Designing a minibinder against peptide deformylase

The target was peptide deformylase from a Bacillota bacterium.

Target sequence: MAVRDIKKFGDPVLRFKVQPVKAFNAETIKILEDMAETMEHYKGVGLAAPQIGLNLALVVIRPGEDFPVFEFINPRITSCSGEEIDVEGCLSVAGIFGEVPRCTQVEMDYQDRKGRRKVLNTSGFFARIIQHELDHLSGVLFVDKVINFVSGEE

Starting binder sequence: RVREALERHSEAYFFELVRRLRRLSRELEREGRTEEAEEVKRVKKELVEIVVAALEDLEAAIRLFEEMEDEIDDVLERYGLV

This is the structural model for those sequences.
């Protein structure tokens, strides 16, 4: 496992349309493991492959210290309801925070490491992280959706 | 309150509760109350398993909670985490 460099705001890879993952092999698993290590190193709660320079539909999320790392391959939100505004930040946009409206509940399909189709339903903070990370897969950054910027913290 | 939070997919409730249980178990360890700390750690682990199950199959998660409900409720009440 290796920590990868985080691509920052302005890097074109953050704006590309990702490619779906077609091969469920050791290379894909290695990338997921590196993403998880990178996310943990920088104390993030989520990371998308474009943030480490890879044009692939891969997301990892760890919503809290006591939870496992969730791995999502080729994820797609299929249902989205409710609305809540809360503050977001991003490893790729250091020192910038802002209020972003998101759905409070999401249904998402995705694939696991073996390519098996899965569906999950979640709400609240996990739903917020999912929406944030999946936006990266479409070249969308949270600053594109901020309705009110707040002061940055060191 | 756990069952209601599961049915509503209220992960915020669970994340906060799990964090409080982690903090409590560490405090109990520092005080040398090892048996109590292990009990709290077990309940924390059980809650995490239930939440993870709920992401894909709410009915299975509720059945899992029902198997553990008395132990979870006892610990939460004992330490004022209800």
């Amino acid at each position: 496992m290796a920590v990868r460099d985080i691509k920052k705001f302005g890097d074109p890879v953050l704006r590309f349309k990702v490619q779906p993952v077609k091969a469920f092999n050791a290379e894909t698993i290695k990338i997921l493991e590196d993403m998880a290590e990178t996310m943990e190193h920088y104390k993030g709660v989520g990371l998308a492959a474009p943030q480490i320079g890879l044009n692939l539909a891969l997301v990892v999320i760890r919503p809290g210290e006591d939870f496992p790392v969730f791995e999502f391959i080729n994820p797609r939100i299929t249902s989205c309801s409710g609305e809540e505004i809360d503050v977001e930040g991003c490893l790729s946009v250091a020192g910038i925070f802002g209020e972003v409206p998101r759905c409070t509940q999401v249904e998402m399909d995705y694939q696991d490491r073996k390519g098996r189709r899965k569906v999950l339903n979640t709400s609240g903070f996990f739903a917020r992280i999912i929406q944030h990370e999946l936006d990266h897969l479409s070249g969308v950054l949270f600053v594109d959706k901020v309705i009110n910027f707040v002061s940055g913290e060191e | 309150r756990v069952r209601e939070a599961l049915e509503r997919h209220s992960e915020a409730y669970f994340f906060e509760l799990v964090r409080r249980l982690r903090r409590l178990s560490r405090e109990l360890e520092r005080e040398g109350r090892t048996e109590e700390a292990e009990e709290v750690k077990r309940v924390k682990k059980e809650l995490v398993e239930i939440v993870v199950a709920a992401l894909e199959d709410l009915e299975a998660a509720i059945r899992l909670f029902e198997e553990m409900e008395d132990e979870i409720d006892d610990v939460l009440e004992r330490y004022g985490l209800v």

All structures and binding outcomes here were predicted by computation, and none was measured.

1. Lysine in place of the binder's Leu55 was predicted to destabilize the complex severely. The leucine had rested against the target's Phe70, Leu120 and Phe126, with a backbone hydrogen bond to Asn121. The variant found no reliable binding position, probably because this oily patch offered nothing to compensate for burying a charge. The starting design remained the template.

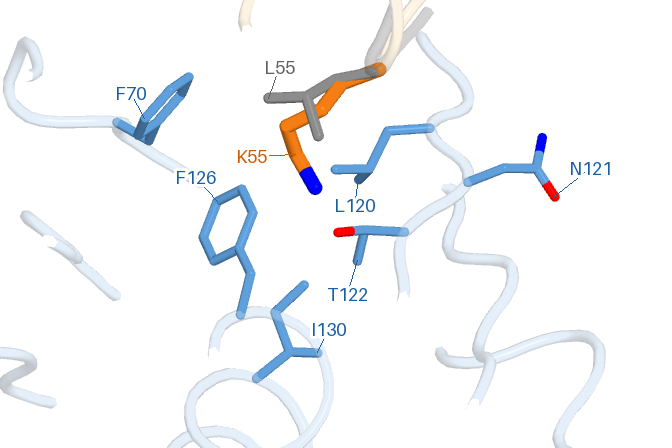
Lysine (orange) in place of Leu55 (gray), laid onto the earlier pose near the target's Phe70, Leu120 and Phe126 (blue). These views use one predicted model apiece and draw its polar contacts as dashes; some don't hold up in repeat predictions, and the text doesn't count them.

2. Arginine in place of the binder's His9, together with methionine in place of Leu55, was predicted to be highly beneficial. Met55 kept all of the leucine's contacts, while Arg9 only grazed the target's Asn121 and Ser123, which the histidine had engaged more closely. Flexible, nonpolar methionine may have fitted the hydrophobic patch better, but neither swap was tested alone. This variant became the template.

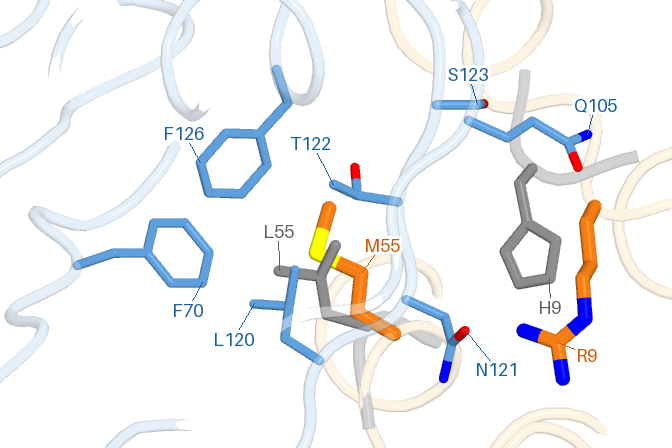
Methionine in place of Leu55 and arginine in place of His9, with the target's Phe70, Leu120, Asn121, Ser123 and Phe126.

3. With lysine in place of Phe15 on the binder's second helix, the complex was predicted to be destabilized. The ring had lain against the target's Pro63 and Phe67, whereas lysine merely brushed Phe125. The binder's Glu11 also traded its hydrogen bonds to the target's Thr122 and Ser123 for one to the Phe125 backbone. Lost nonpolar packing was a likely cause, and the template stayed unchanged.

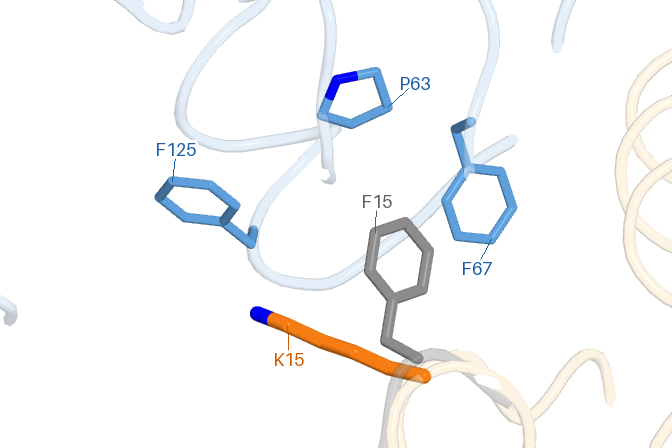
Lysine in place of Phe15, with the target's Pro63, Phe67 and Phe125.

4. Tyrosine in place of Phe65 on the binder's fourth helix was predicted to stabilize the complex. Neither ring made steady contact with the target, although the binder's Val52 gained packing against the target's Phe67. The added hydroxyl presumably acted indirectly, perhaps through the arrangement of the helices. Tyr65 joined the template.

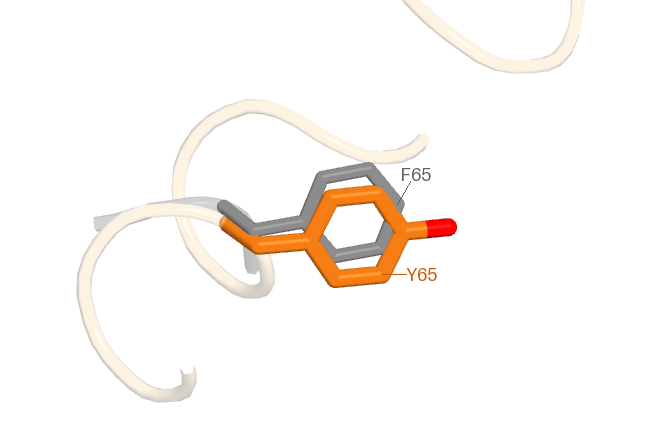
Tyrosine in place of the binder's Phe65, with no target residue close enough to draw.

5. Lysine in place of the binder's Val51, with serine in place of Met55, was predicted to be severely deleterious. Val51 had touched the target's Phe67, and Met55 had covered Phe70, Leu120 and Phe126. No dependable binding arrangement emerged. A charge and a small polar group both seemed ill suited to these surfaces, though their effects could not be separated. Both swaps were dropped.

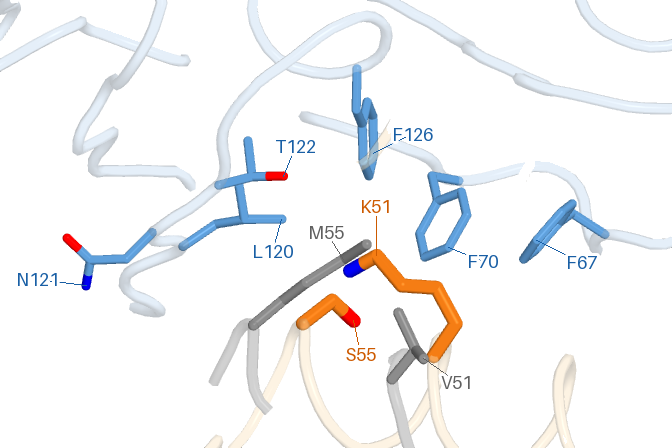
Serine in place of Met55 and lysine in place of Val51, with the target's Phe67, Phe70, Leu120 and Phe126.

6. Methionine in place of the binder's Arg22 was predicted to destabilize the complex greatly. Arginine had packed against the target's Glu65 and Asp66 and formed salt bridges with both. Methionine has length but no charge, and losing those bridges probably explained why the model could no longer place the binder with confidence. Arg22 stayed.

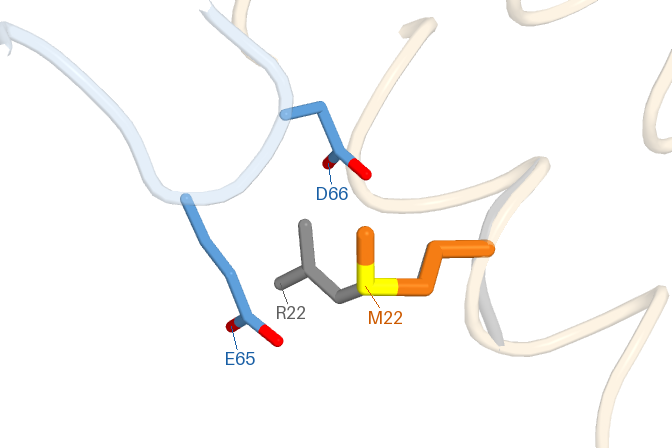
Methionine in place of Arg22, laid onto the earlier pose beside the target's Glu65 and Asp66.

7. Asparagine in place of Ser10, in the loop before the binder's second helix, was predicted to be beneficial. Neither residue touched the target consistently, so the contacts did not explain the result. Asn10 was carried into the template.

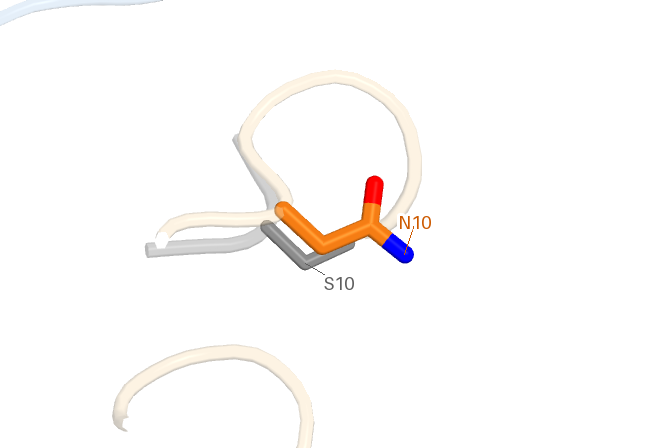
Asparagine in place of Ser10, with no target residue near enough to show.

8. Serine in place of the binder's Glu11, plus aspartate in place of Lys41, was predicted to destabilize the complex. Glutamate had packed against and hydrogen-bonded to the target's Thr122 and Ser123, whereas the shorter serine engaged only Ser123. Position 41 had no lasting target contact in either form. New contacts from the binder's Phe15 and Glu56, to the target's Phe126 and Tyr110 respectively, apparently did not compensate, and neither swap was kept.

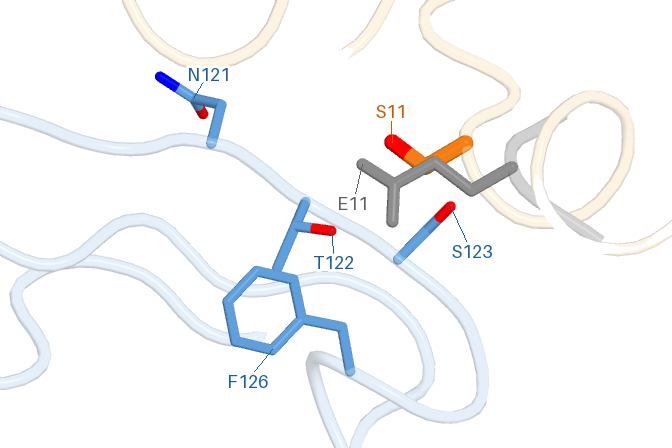
Serine in place of Glu11, with the target's Asn121, Thr122, Ser123 and Phe126.

9. Leucine in place of the binder's Phe14 and asparagine in place of Glu16 were together predicted to be neutral. Both positions lay on the second helix but made no steady target contact before or after, which may explain the tolerance. The template was retained.

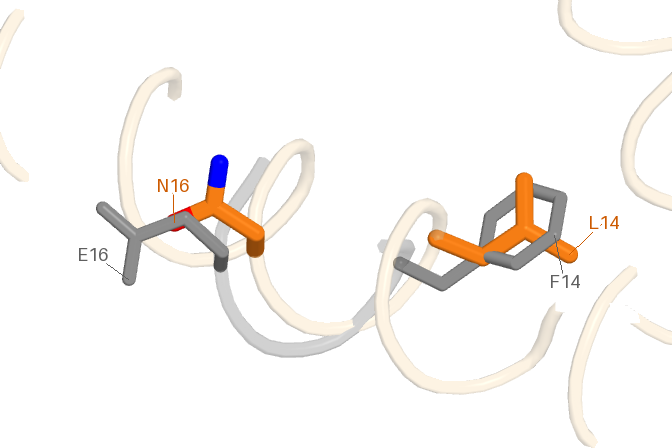
Leucine in place of Phe14 and asparagine in place of Glu16, with no target residue in drawing range.

10. On its own, serine in place of the binder's Glu11 was predicted to be deleterious. This time serine contacted both Thr122 and Ser123 on the target, and the binder's Phe15 and Glu56 gained the same contacts as in variant 8. However, the binder's Arg22 lost its packing on the target's Asp66. Glutamate's longer reach may have seated the helix better, so similar contacts need not mean an equally good fit. Glu11 stayed.

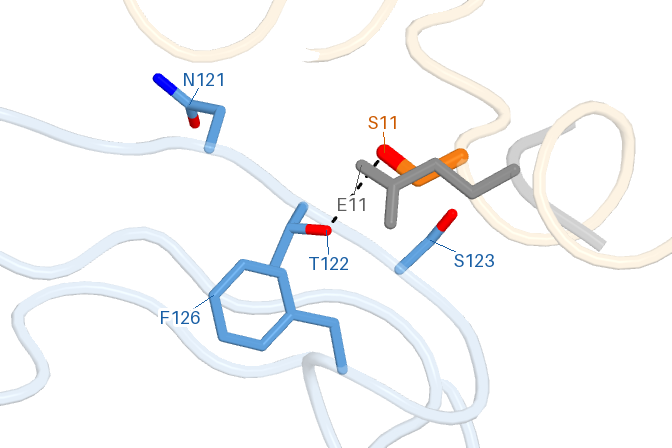
Serine in place of Glu11, beside the target's Thr122 and Ser123.

11. Aspartate in place of the binder's Arg19 was predicted to destabilize the complex sharply. Arginine had made no steady target contact, whereas aspartate touched the target's Gly124 and Phe125 and hydrogen-bonded to the latter's backbone. The binder shifted, however, and its Glu11 lost the target's Thr122, while its Arg9 lost a backbone hydrogen bond to Ser123. Reversing the charge seemed to favor a poorer placement, and the swap was discarded.

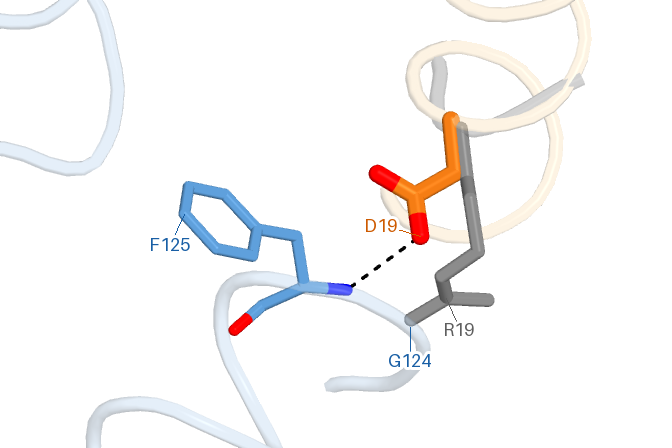
Aspartate in place of Arg19, with the old binder laid onto the new pose near the target's Gly124 and Phe125.

12. Isoleucine in place of the binder's Val18, combined with glutamine in place of Arg22, was predicted to be deleterious. Isoleucine kept valine's contact with the target's Asp66 and added Phe67. Uncharged glutamine lost both salt bridges and scarcely reached Asp66. That loss was a plausible cause, given variant 6, though isoleucine may also have contributed. The template was unchanged.

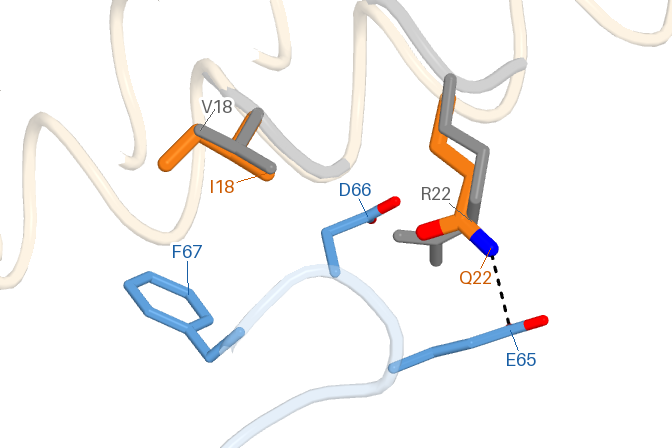
Glutamine in place of Arg22 and isoleucine in place of Val18, with the target's Glu65, Asp66 and Phe67.

13. Destabilization was predicted for arginine in place of Lys44 on the binder's third helix. Lysine had both packed against the target's Asp66 and formed a salt bridge with it, while arginine kept only the bridge. Shape appeared to matter alongside charge, with the broad guanidinium group perhaps fitting less closely. Lys44 was retained.

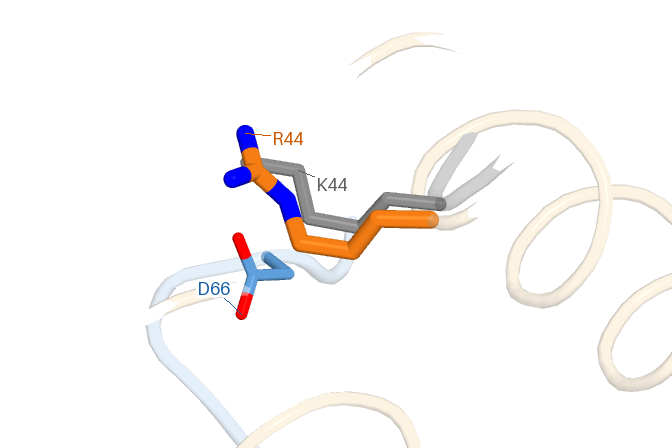
Arginine in place of Lys44, beside the target's Asp66.

14. Leucine in place of the binder's Val18 was predicted to be deleterious. Valine had rested on the target's Asp66, and leucine touched Phe67 instead. Together with variant 12, this suggested that extra bulk here was unhelpful even when it reached an aromatic ring. Val18 stayed.

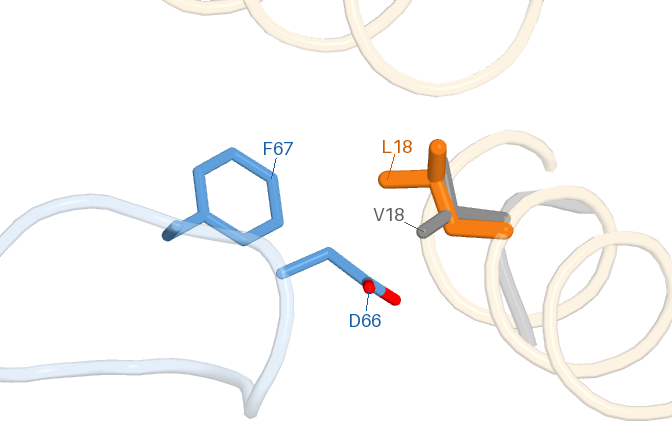
Leucine in place of Val18, with the target's Asp66 and Phe67.

15. Serine in place of the binder's Glu11, with aspartate in place of Glu71, was predicted to destabilize the complex strongly. Serine still contacted the target's Thr122 and Ser123, and neither residue at position 71 steadily touched the target. Despite a few gains elsewhere, the binder's Arg22 and Val48 both lost packing on the target's Asp66. The setback exceeded that of serine alone, hinting at an indirect cost from Asp71. Neither swap was adopted.

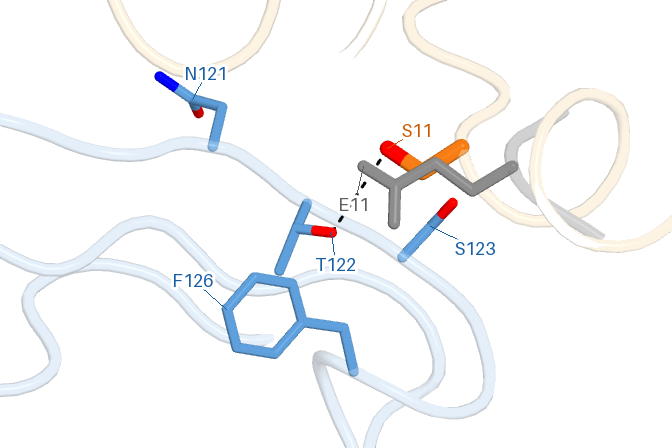
Serine in place of Glu11, near the target's Asn121, Thr122 and Ser123.

16. Phenylalanine in place of the binder's Arg22 and leucine in place of Lys44 were jointly predicted to be highly deleterious. The original pair had formed salt bridges to the target's Asp66, with arginine also bridging Glu65. No credible binding position remained, probably because nonpolar side chains could not satisfy these carboxylates. The template kept both charges.

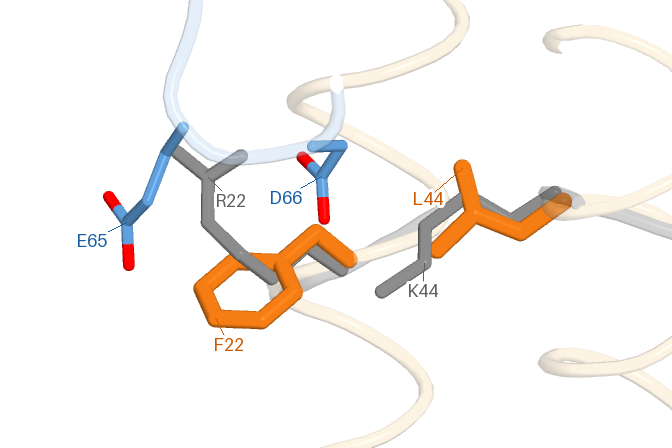
Phenylalanine in place of Arg22 and leucine in place of Lys44, laid onto the earlier pose by the target's Glu65 and Asp66.

17. Tryptophan in place of the binder's Phe15 was predicted to destabilize the complex greatly. It retained contact with the target's Phe67 but lost Pro63. Since lysine had also lost that proline, the site seemed to suit a nonpolar ring of phenylalanine's size. Phe15 stayed.

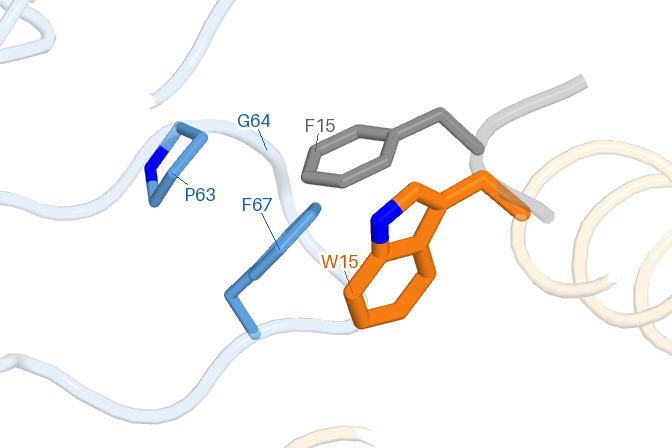
Tryptophan in place of Phe15, with the target's Pro63, Gly64 and Phe67.

18. Glutamate in place of the binder's Arg26 was predicted to be neutral. The salt bridge to the target's Glu65 disappeared, as did packing between the binder's Val52 and the target's Phe67. That bridge was probably dispensable, perhaps because Arg22 already paired with the same glutamate. The template kept Arg26.

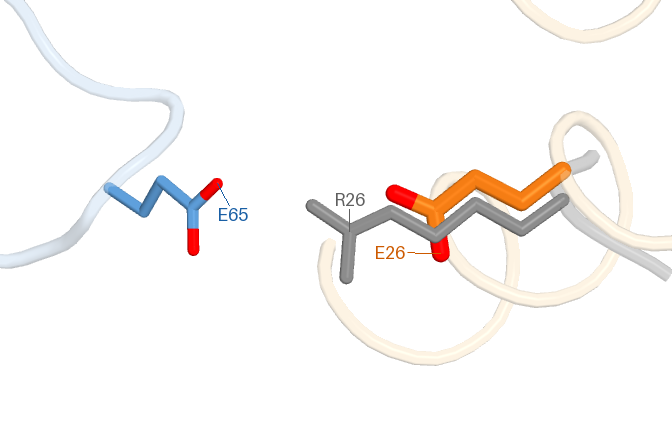
Glutamate in place of Arg26, with the target's Glu65.

The best design was variant 7, carrying Arg9, Asn10, Met55 and Tyr65. It was predicted to form a much more stable complex than the starting binder, with a confidently modelled interface.

Final binder sequence: RVREALERRNEAYFFELVRRLRRLSRELEREGRTEEAEEVKRVKKELVEIVVAAMEDLEAAIRLYEEMEDEIDDVLERYGLV

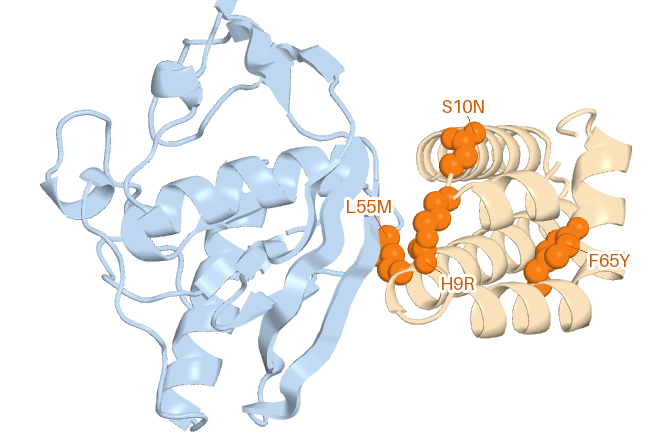
The final complex, with the target pale blue, the binder pale orange and side chains that differ from the start as orange spheres.

Against this target, the predictions favored nonpolar packing alongside well-placed positive charges. On the binder, they favored methionine at 55, tested together with Arg9, over the target's Phe70, Leu120 and Phe126, and phenylalanine at 15 against Pro63 and Phe67. The binder's valines at 48, 51 and 52 also covered the target's Phe67. The target's acidic Glu65 and Asp66 were best served by the binder's Arg22 and Lys44, with compact Val18 alongside, and its Thr122 and Ser123 by the binder's Glu11. Asn10 and Tyr65 were favored without steady target contact.

The binder changes that the predictions disfavored were lysine at 15 or 55, more bulk at 15 or 18, loss of charge at 22, arginine at 44, serine at 11 and aspartate at 19. Positions 14, 16 and 26 tolerated the swaps tried.